The target is inositol phosphatase from Streptomyces.

Target sequence: MPPSSVCSLSAGFSPSTTHAGRVPAGLVPAEGNVNHLHALPEWAVTVTLVRDNQPVLTAVHLPLTGQTCTALAGAGARLDGRPLHVSQAADLGLSLVATSRARPDEDEKTVRRIGSSVTAMLLDALVVRTSVPATLHLLDVAAGRTDAFRQFAGARTDLLPGALLVAEAGGRISDTEGRPWTPQSKSFLAAAPGVHTAAVTTLSR

Starting minibinder sequence: MEEEEYEIRIGDENIVLRAKKKRDPDFGDLPIIYRSPDGKGEYVLSFFAPDPSKYPEQLRKMFELLEFVMELDRRR

A model of the two together, with the target as the first chain:
């Protein structure tokens, strides 16, 4: 039997820190923190264990819904204990594709590449959804609600949870050129297997 | 160096988190990192705020989630 505290994501402990709960100031690369500050619901809290440069265990908690997603390498992805599976989409032209934006400090060339890729996806896919944060789009892919997600930019902490979630839900993870993804990759693509190759072709133009 | 350390209590354990003061080129963000006790991994926390005293519920949820993930790791 699992311990009763294992599934609790509410107040069950009181962390104490030498900085009275403070963390260092800096640029906030929020998992939707800007959305939270503007009373929008799309934000999450995540923890990912990385071993040998790979995500091996992750949890994503959505405070406004109380939902928790987990993935364990080799053991599948789950939402509140229920198995997650990517979609069975086979035709990119009927698929929902999502993207996140570049970071605020991204150079103009990268921003223009993102814009061109949105145009390419609008021509080739049914719907393109553009918002932050990446983790919520990746949860949608893992749950089979959408069919692909891409990001241009270096490896990001906000891609680690979603990479494992989608992979453990039966999806395919790569860079946008179809090469194996690592945290050091400069682009990211997660997709249902049936549309992954077509998405690579679209993003390579 | 360019990190700060924070000691917090999770369950019966005191753990030390490290947070970088500047963007980490390898992660592209300002992650909070806890090196696993066996030295073979890192728990990467993606929530980060410049003043966590303004976000006590989010911080509490993050630490609860860390404890949850650490327990799952022990059971593997």

All structures and outcomes described here come from computation, and none has been measured experimentally.

## Variant 1: positions 20 and 56

Mutating the binder from K to L at position 20 and P to E at position 56 gives a poorer predicted binder. Neither position holds a steady target contact before or after, so their contacts do not explain the result. The starting sequence remains the working design.

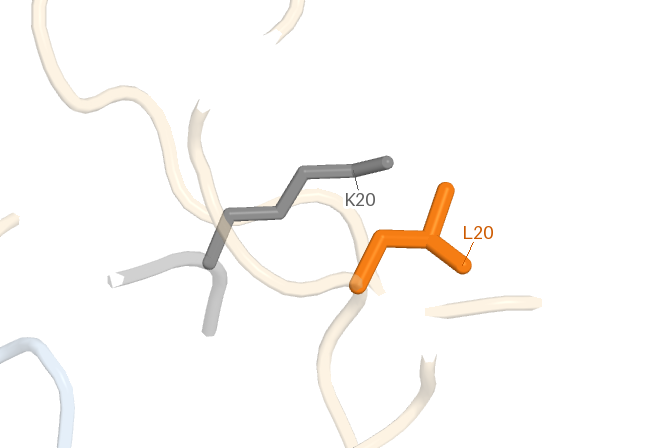
K to L at position 20, with the old binder superposed on the new pose, the old side chain gray and the new orange; target residues, otherwise blue, are too distant to appear. Here and below, any dashes link polar atoms that lie close in one sampled model; only those that persist from model to model count as bonds in the text.

## Variant 2: positions 23 and 69

With R to K at position 23 and V to A at position 69, predicted affinity is essentially unchanged, and neither mutation is kept. Position 23 loses marginal contact with target R103 and D105. The smaller alanine only grazes target V47 and L57, where valine packs, suggesting that some looseness here is tolerated.

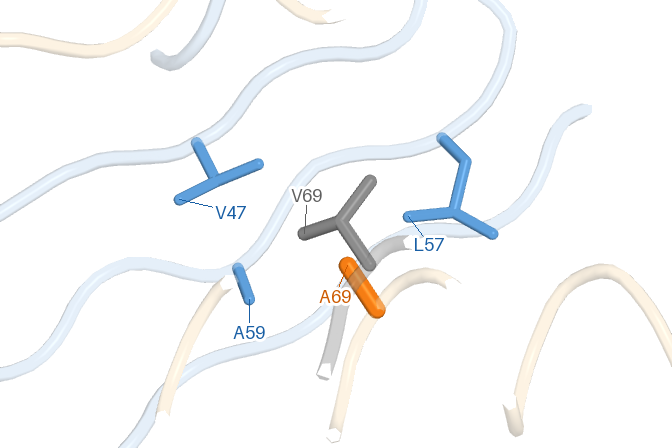
V to A at position 69, beside target V47, L57 and A59.

## Variant 3: positions 50 and 75

P to K at position 50 and R to L at position 75 come out level in the prediction, leaving the working design as it is. Both proline and lysine merely brush the target around P24, and position 75 has no lasting contact in either form.

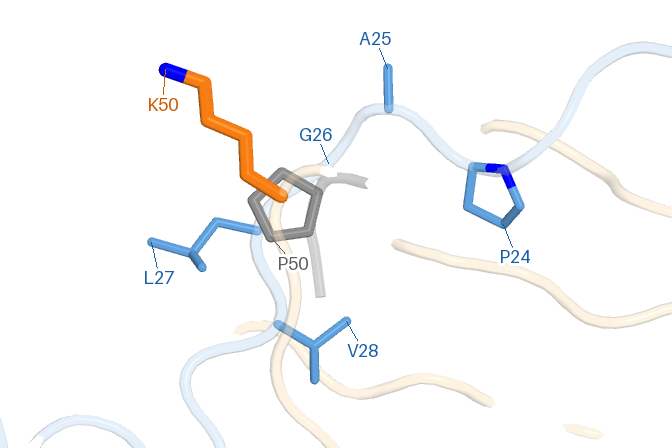
P to K at position 50, near target P24 through V28.

## Variant 4: positions 14, 41 and 48

This variant combines N to D at position 14, G to N at position 41 and F to Y at position 48, and the modelled interface improves. Where glycine only skims the surface, binder N41 packs against target L49 and hydrogen bonds to target R51, although binder D38 loses its salt bridge to that arginine. Binder Y48 rests on target N33, W43 and A44, replacing the phenylalanine's faint contact with L27 through P29. Position 14 makes no steady contact. The other two are therefore the likelier contributors, but neither is isolated, and all three mutations are carried forward.

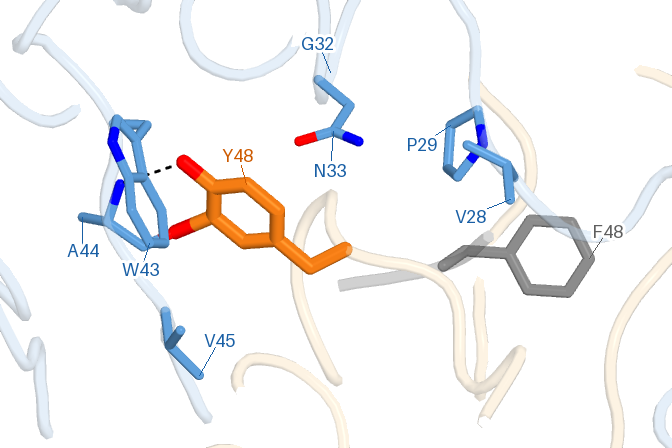
F to Y at position 48, with target residues including N33, W43 and A44.

## Variant 5: positions 23 and 71

R to L at position 23 with E to K at position 71 is about as likely to bind, by the model, and is not adopted. Leucine gives up the arginine's packing against target P104, which seems dispensable at this stage. Neither residue at position 71 engages the target.

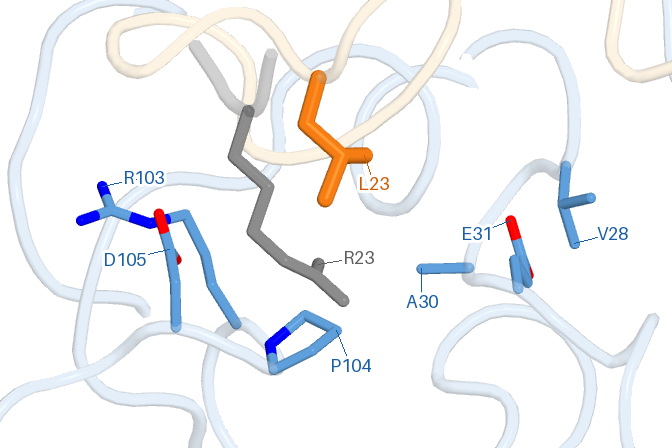
R to L at position 23, near target R103, P104 and D105.

## Variant 6: positions 7 and 45

After E to D at position 7 and L to F at position 45, the modelled interface is no better or worse, so the working design stands. Position 7 remains without a partner. At position 45, in the binder strand that pairs with a target strand, phenylalanine lies against target V47 as leucine does, and the larger hydrophobic group brings no evident advantage.

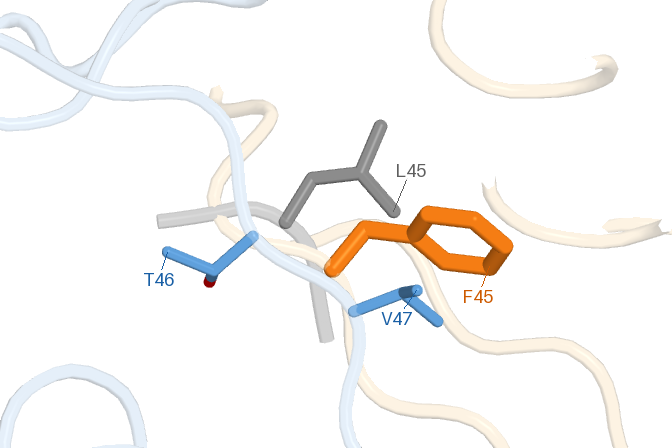
L to F at position 45, beside target T46 and V47.

## Variant 7: positions 23 and 45

The pairing of R to E at position 23 and L to I at position 45 comes out behind in the prediction and is discarded. Glutamate loses the contact with target P104, while isoleucine still meets target V47. Because losing P104 is tolerated in variant 5, the charge reversal or isoleucine's branching near the backbone is a more plausible cause.

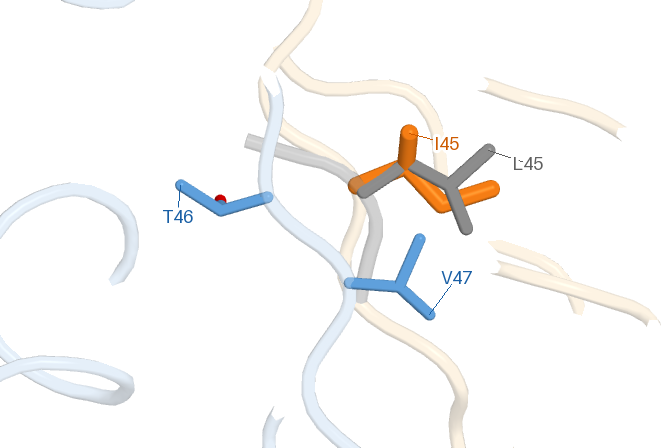
L to I at position 45, beside target T46 and V47.

## Variant 8: positions 64 and 73

Introducing E to I at position 64 and D to K at position 73 makes a far poorer predicted binder, which is dropped. In the working design's helix, E64 only grazes target F13, whereas D73 packs against target L49 and L57 and forms a salt bridge with R51. The variant cannot be placed reliably on the target, so its contacts are unknown. Repulsion between lysine and target R51 is a reasonable inference, though position 64 may contribute.

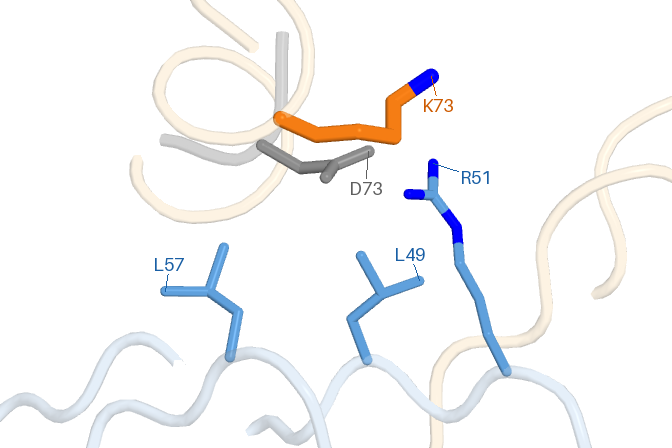
D to K at position 73, with target L49, R51 and L57.

## Variant 9: positions 45 and 73

With L to Y at position 45 and D to T at position 73, predicted affinity is much lower, and the working design is retained. Again no trustworthy pose emerges. Neutral threonine cannot form the salt bridge to target R51, and tyrosine brings bulk and a hydroxyl to the position facing target V47. Both this variant and the previous one remove binder D73, which points to its importance without proving it.

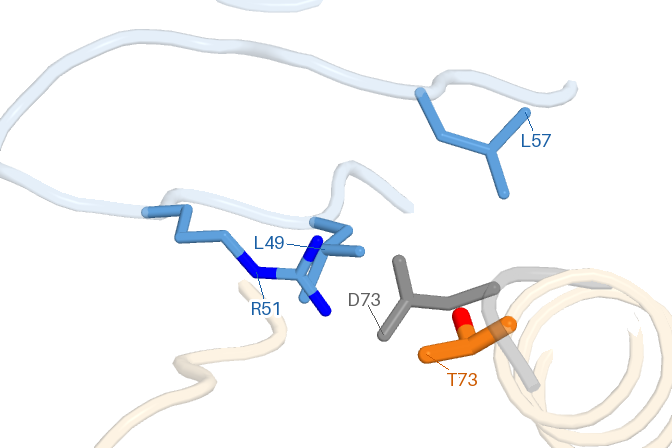
D to T at position 73, with target L49, R51 and L57.

## Variant 10: positions 28 and 58

G to A at position 28 and Q to I at position 58 together yield a better predicted binder. Alanine packs against target D158, where glycine has only glancing contacts with nearby loops. Isoleucine forfeits the glutamine's hydrogen bond to target H36 but stays against target W43, whose aromatic ring may suit a nonpolar neighbour. The pose shifts, and binder D29 no longer sits near the like charge of target D158. Either mutation could be responsible, and both enter the working design.

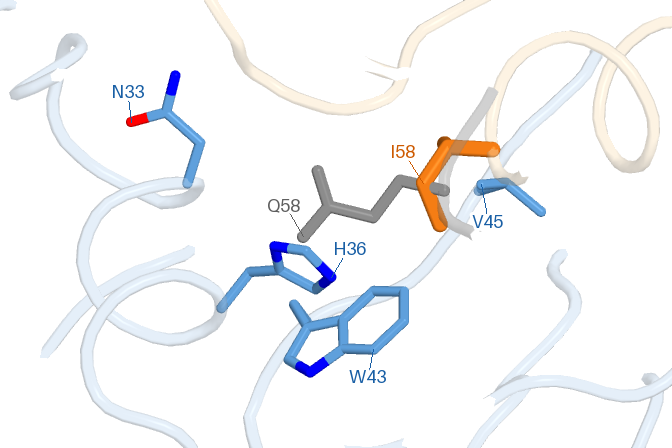
Q to I at position 58, among target N33, H36, W43 and V45.

## Variant 11: positions 20 and 36

Combining K to L at position 20 with S to T at position 36 comes out ahead in the prediction, and both are kept. Neither site steadily contacts the target before or after, so the effect is presumably indirect. In the shifted pose, binder Y6 gains packing against target P24 and G26 and a hydrogen bond to the G26 backbone, while some contacts elsewhere lapse. The same leucine appears in variant 1 with the opposite outcome, so its companion mutation or the surrounding design appears to matter.

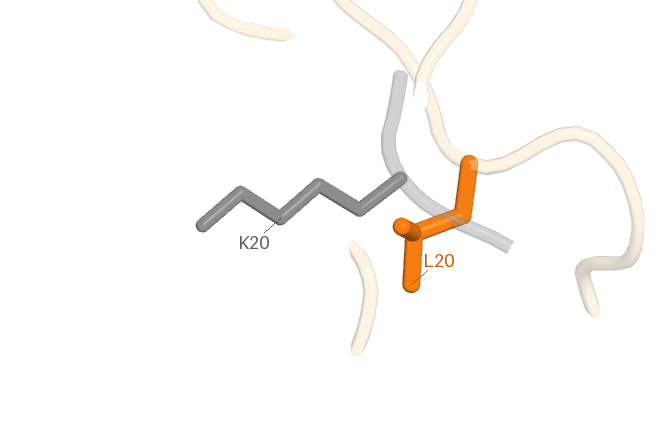
K to L at position 20, with the old binder superposed on the new pose and no target residue near enough to draw.

## Variant 12: positions 29, 49 and 72

The mutations are D to Y at position 29, A to V at position 49 and L to I at position 72, and the modelled interface deteriorates sharply. Position 29 moves from target A155 to A30, E31 and D158, and position 49 from target W43 to H36, while position 72 stays on target L57. The bulkier loop residues may displace the binder, whose Y6 loses its hold on target G26 and L27. None is retained.

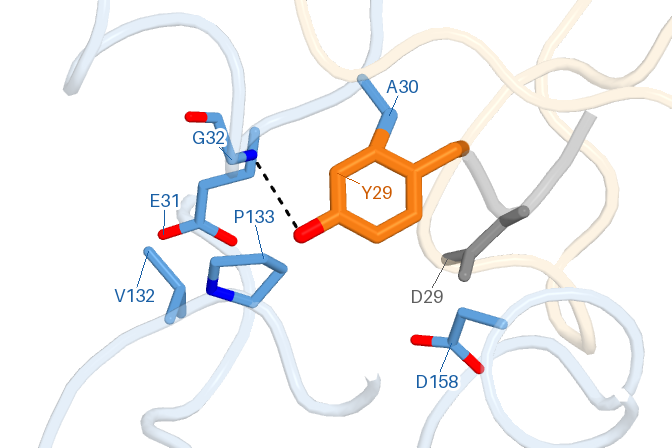
D to Y at position 29, near target A30, E31 and D158, with the old binder superposed on the new pose.

## Variant 13: positions 21 and 59

A variant carrying K to V at position 21 and L to K at position 59 is far less likely to bind, by the model, and is set aside. Position 21 has no steady contact either way. Binder L59 covers target V23 and V28, whereas lysine finds no stable partner, probably because its charge suits this hydrophobic patch poorly. Binder Y6 again parts from target G26 and L27.

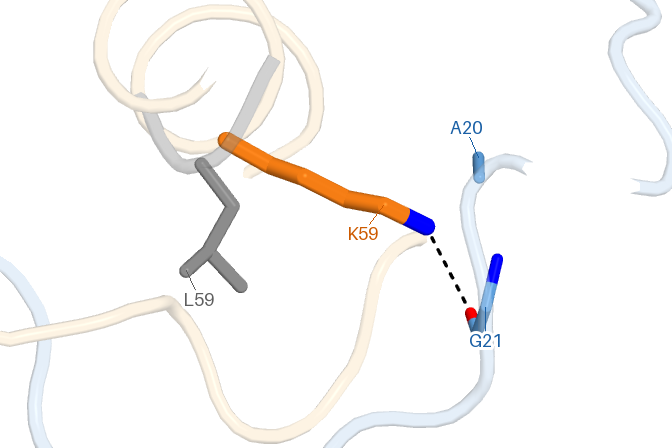
L to K at position 59, near target A20 and G21, with the old binder superposed on the new pose.

## Variant 14: positions 22, 26 and 29

K to I at position 22, D to R at position 26 and D to Y at position 29 lower predicted affinity greatly and are not kept. Position 22 stays out of contact. Binder R26 trades light contact with target V34 and N35 for packing against P104 and D105 and a hydrogen bond to the P104 backbone. However, position 29 loses target A155, and binder residues 48 to 50 lose packing against target E42 and W43. The tyrosine, shared with variant 12, is suspect but never tested alone.

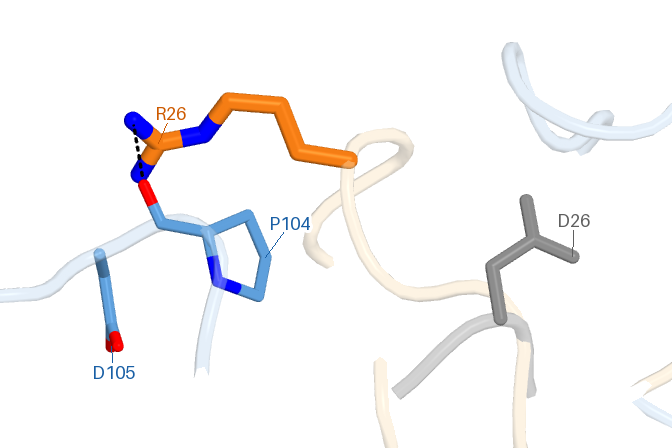
D to R at position 26, beside target P104 and D105, with the old binder superposed on the new pose.

## Variant 15: positions 55, 62 and 68

Three helix mutations, Y to S at position 55, M to F at position 62 and F to L at position 68, leave this variant far behind in the prediction. Serine loses the tyrosine's packing against target P29, and position 62 moves from target V45 to P29 and V47. Binder F68 sits against target G12, F13 and A59, while leucine only skims A59, T68 and T70. Removing broad aromatic surfaces plausibly matters, as may the stiffer residue at position 62. The working design is unchanged.

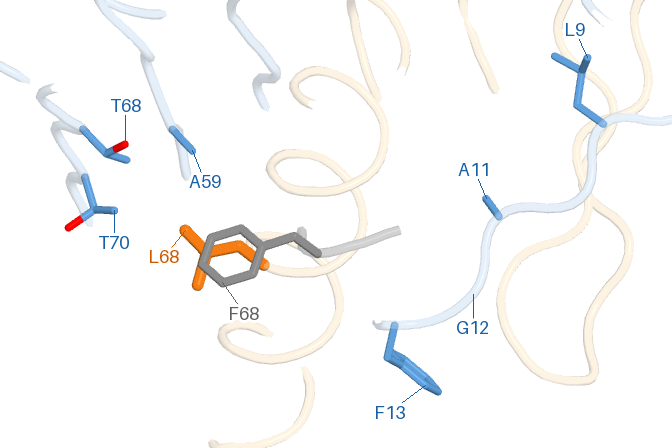
F to L at position 68, with target residues including G12, F13, A59 and T70.

## Variant 16: positions 23 and 59

R to A at position 23 together with L to W at position 59 produces a much poorer predicted binder, which is not adopted. Alanine loses the hydrogen bond that arginine now makes to the backbone of target L27. Tryptophan leaves target V23 and V28 and scarcely reaches L9. Alongside variant 13, this suggests that position 59 needs moderate size as well as hydrophobicity, although both variants carry a second mutation.

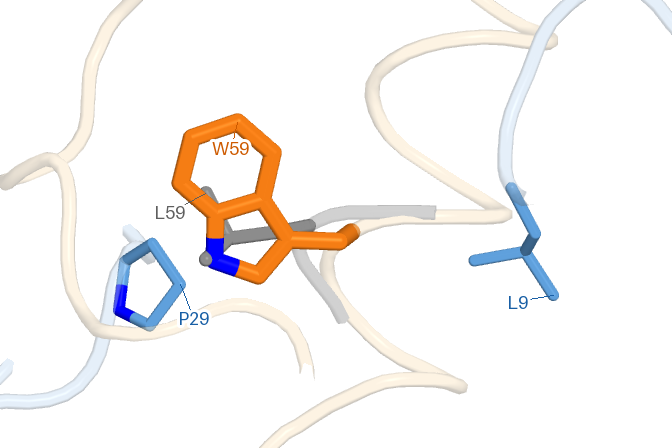
L to W at position 59, near target L9 and P29, with the old binder superposed on the new pose.

## The resulting design

The best design is variant 11, which includes the mutations of variants 4 and 10. It is a far better predicted binder than the starting sequence, and its interface is modelled with confidence.

Final sequence: MEEEEYEIRIGDEDIVLRALKKRDPDFADLPIIYRTPDGKNEYVLSFYAPDPSKYPEILRKMFELLEFVMELDRRR

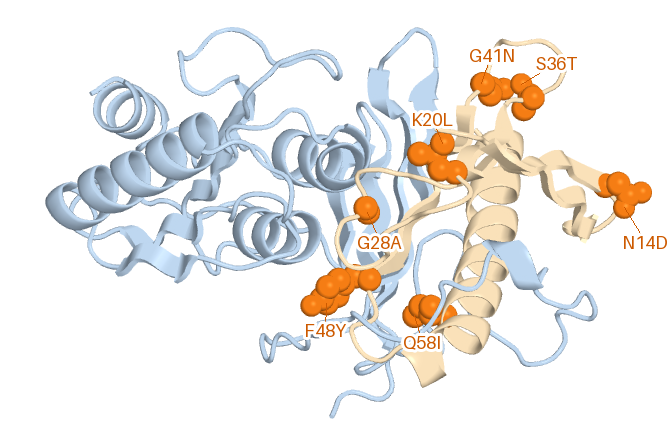
The final complex, with the target pale blue, the binder pale orange and side chains that differ from the start as orange spheres.

The predictions favor a binder strand, residues 42 to 48, whose backbone pairs with target A44 through V50. Along it, hydrophobic V44 meets target T157 and L160, and leucine or phenylalanine at position 45 meets target V47. The favored design flanks these with polar N41, hydrogen bonded to target R51, and aromatic Y48. Elsewhere, binder Y6 rests on target P24, G26 and L27, and position 28 carries a small alanine.

In the binder helix, the predictions favor nonpolar side chains on nonpolar target surfaces: I58 on W43, L59 on V23 and V28, M62 on V45, L65 on V45 and V47, and aromatic Y55 and F68 on P29 and F13 respectively. Acidic binder D73 complements target R51. They argue against removing that acid, placing a charged or very large residue at position 59, shrinking the helix aromatics, or putting tyrosine at position 29. Each preference remains an inference, because every variant changes more than one position.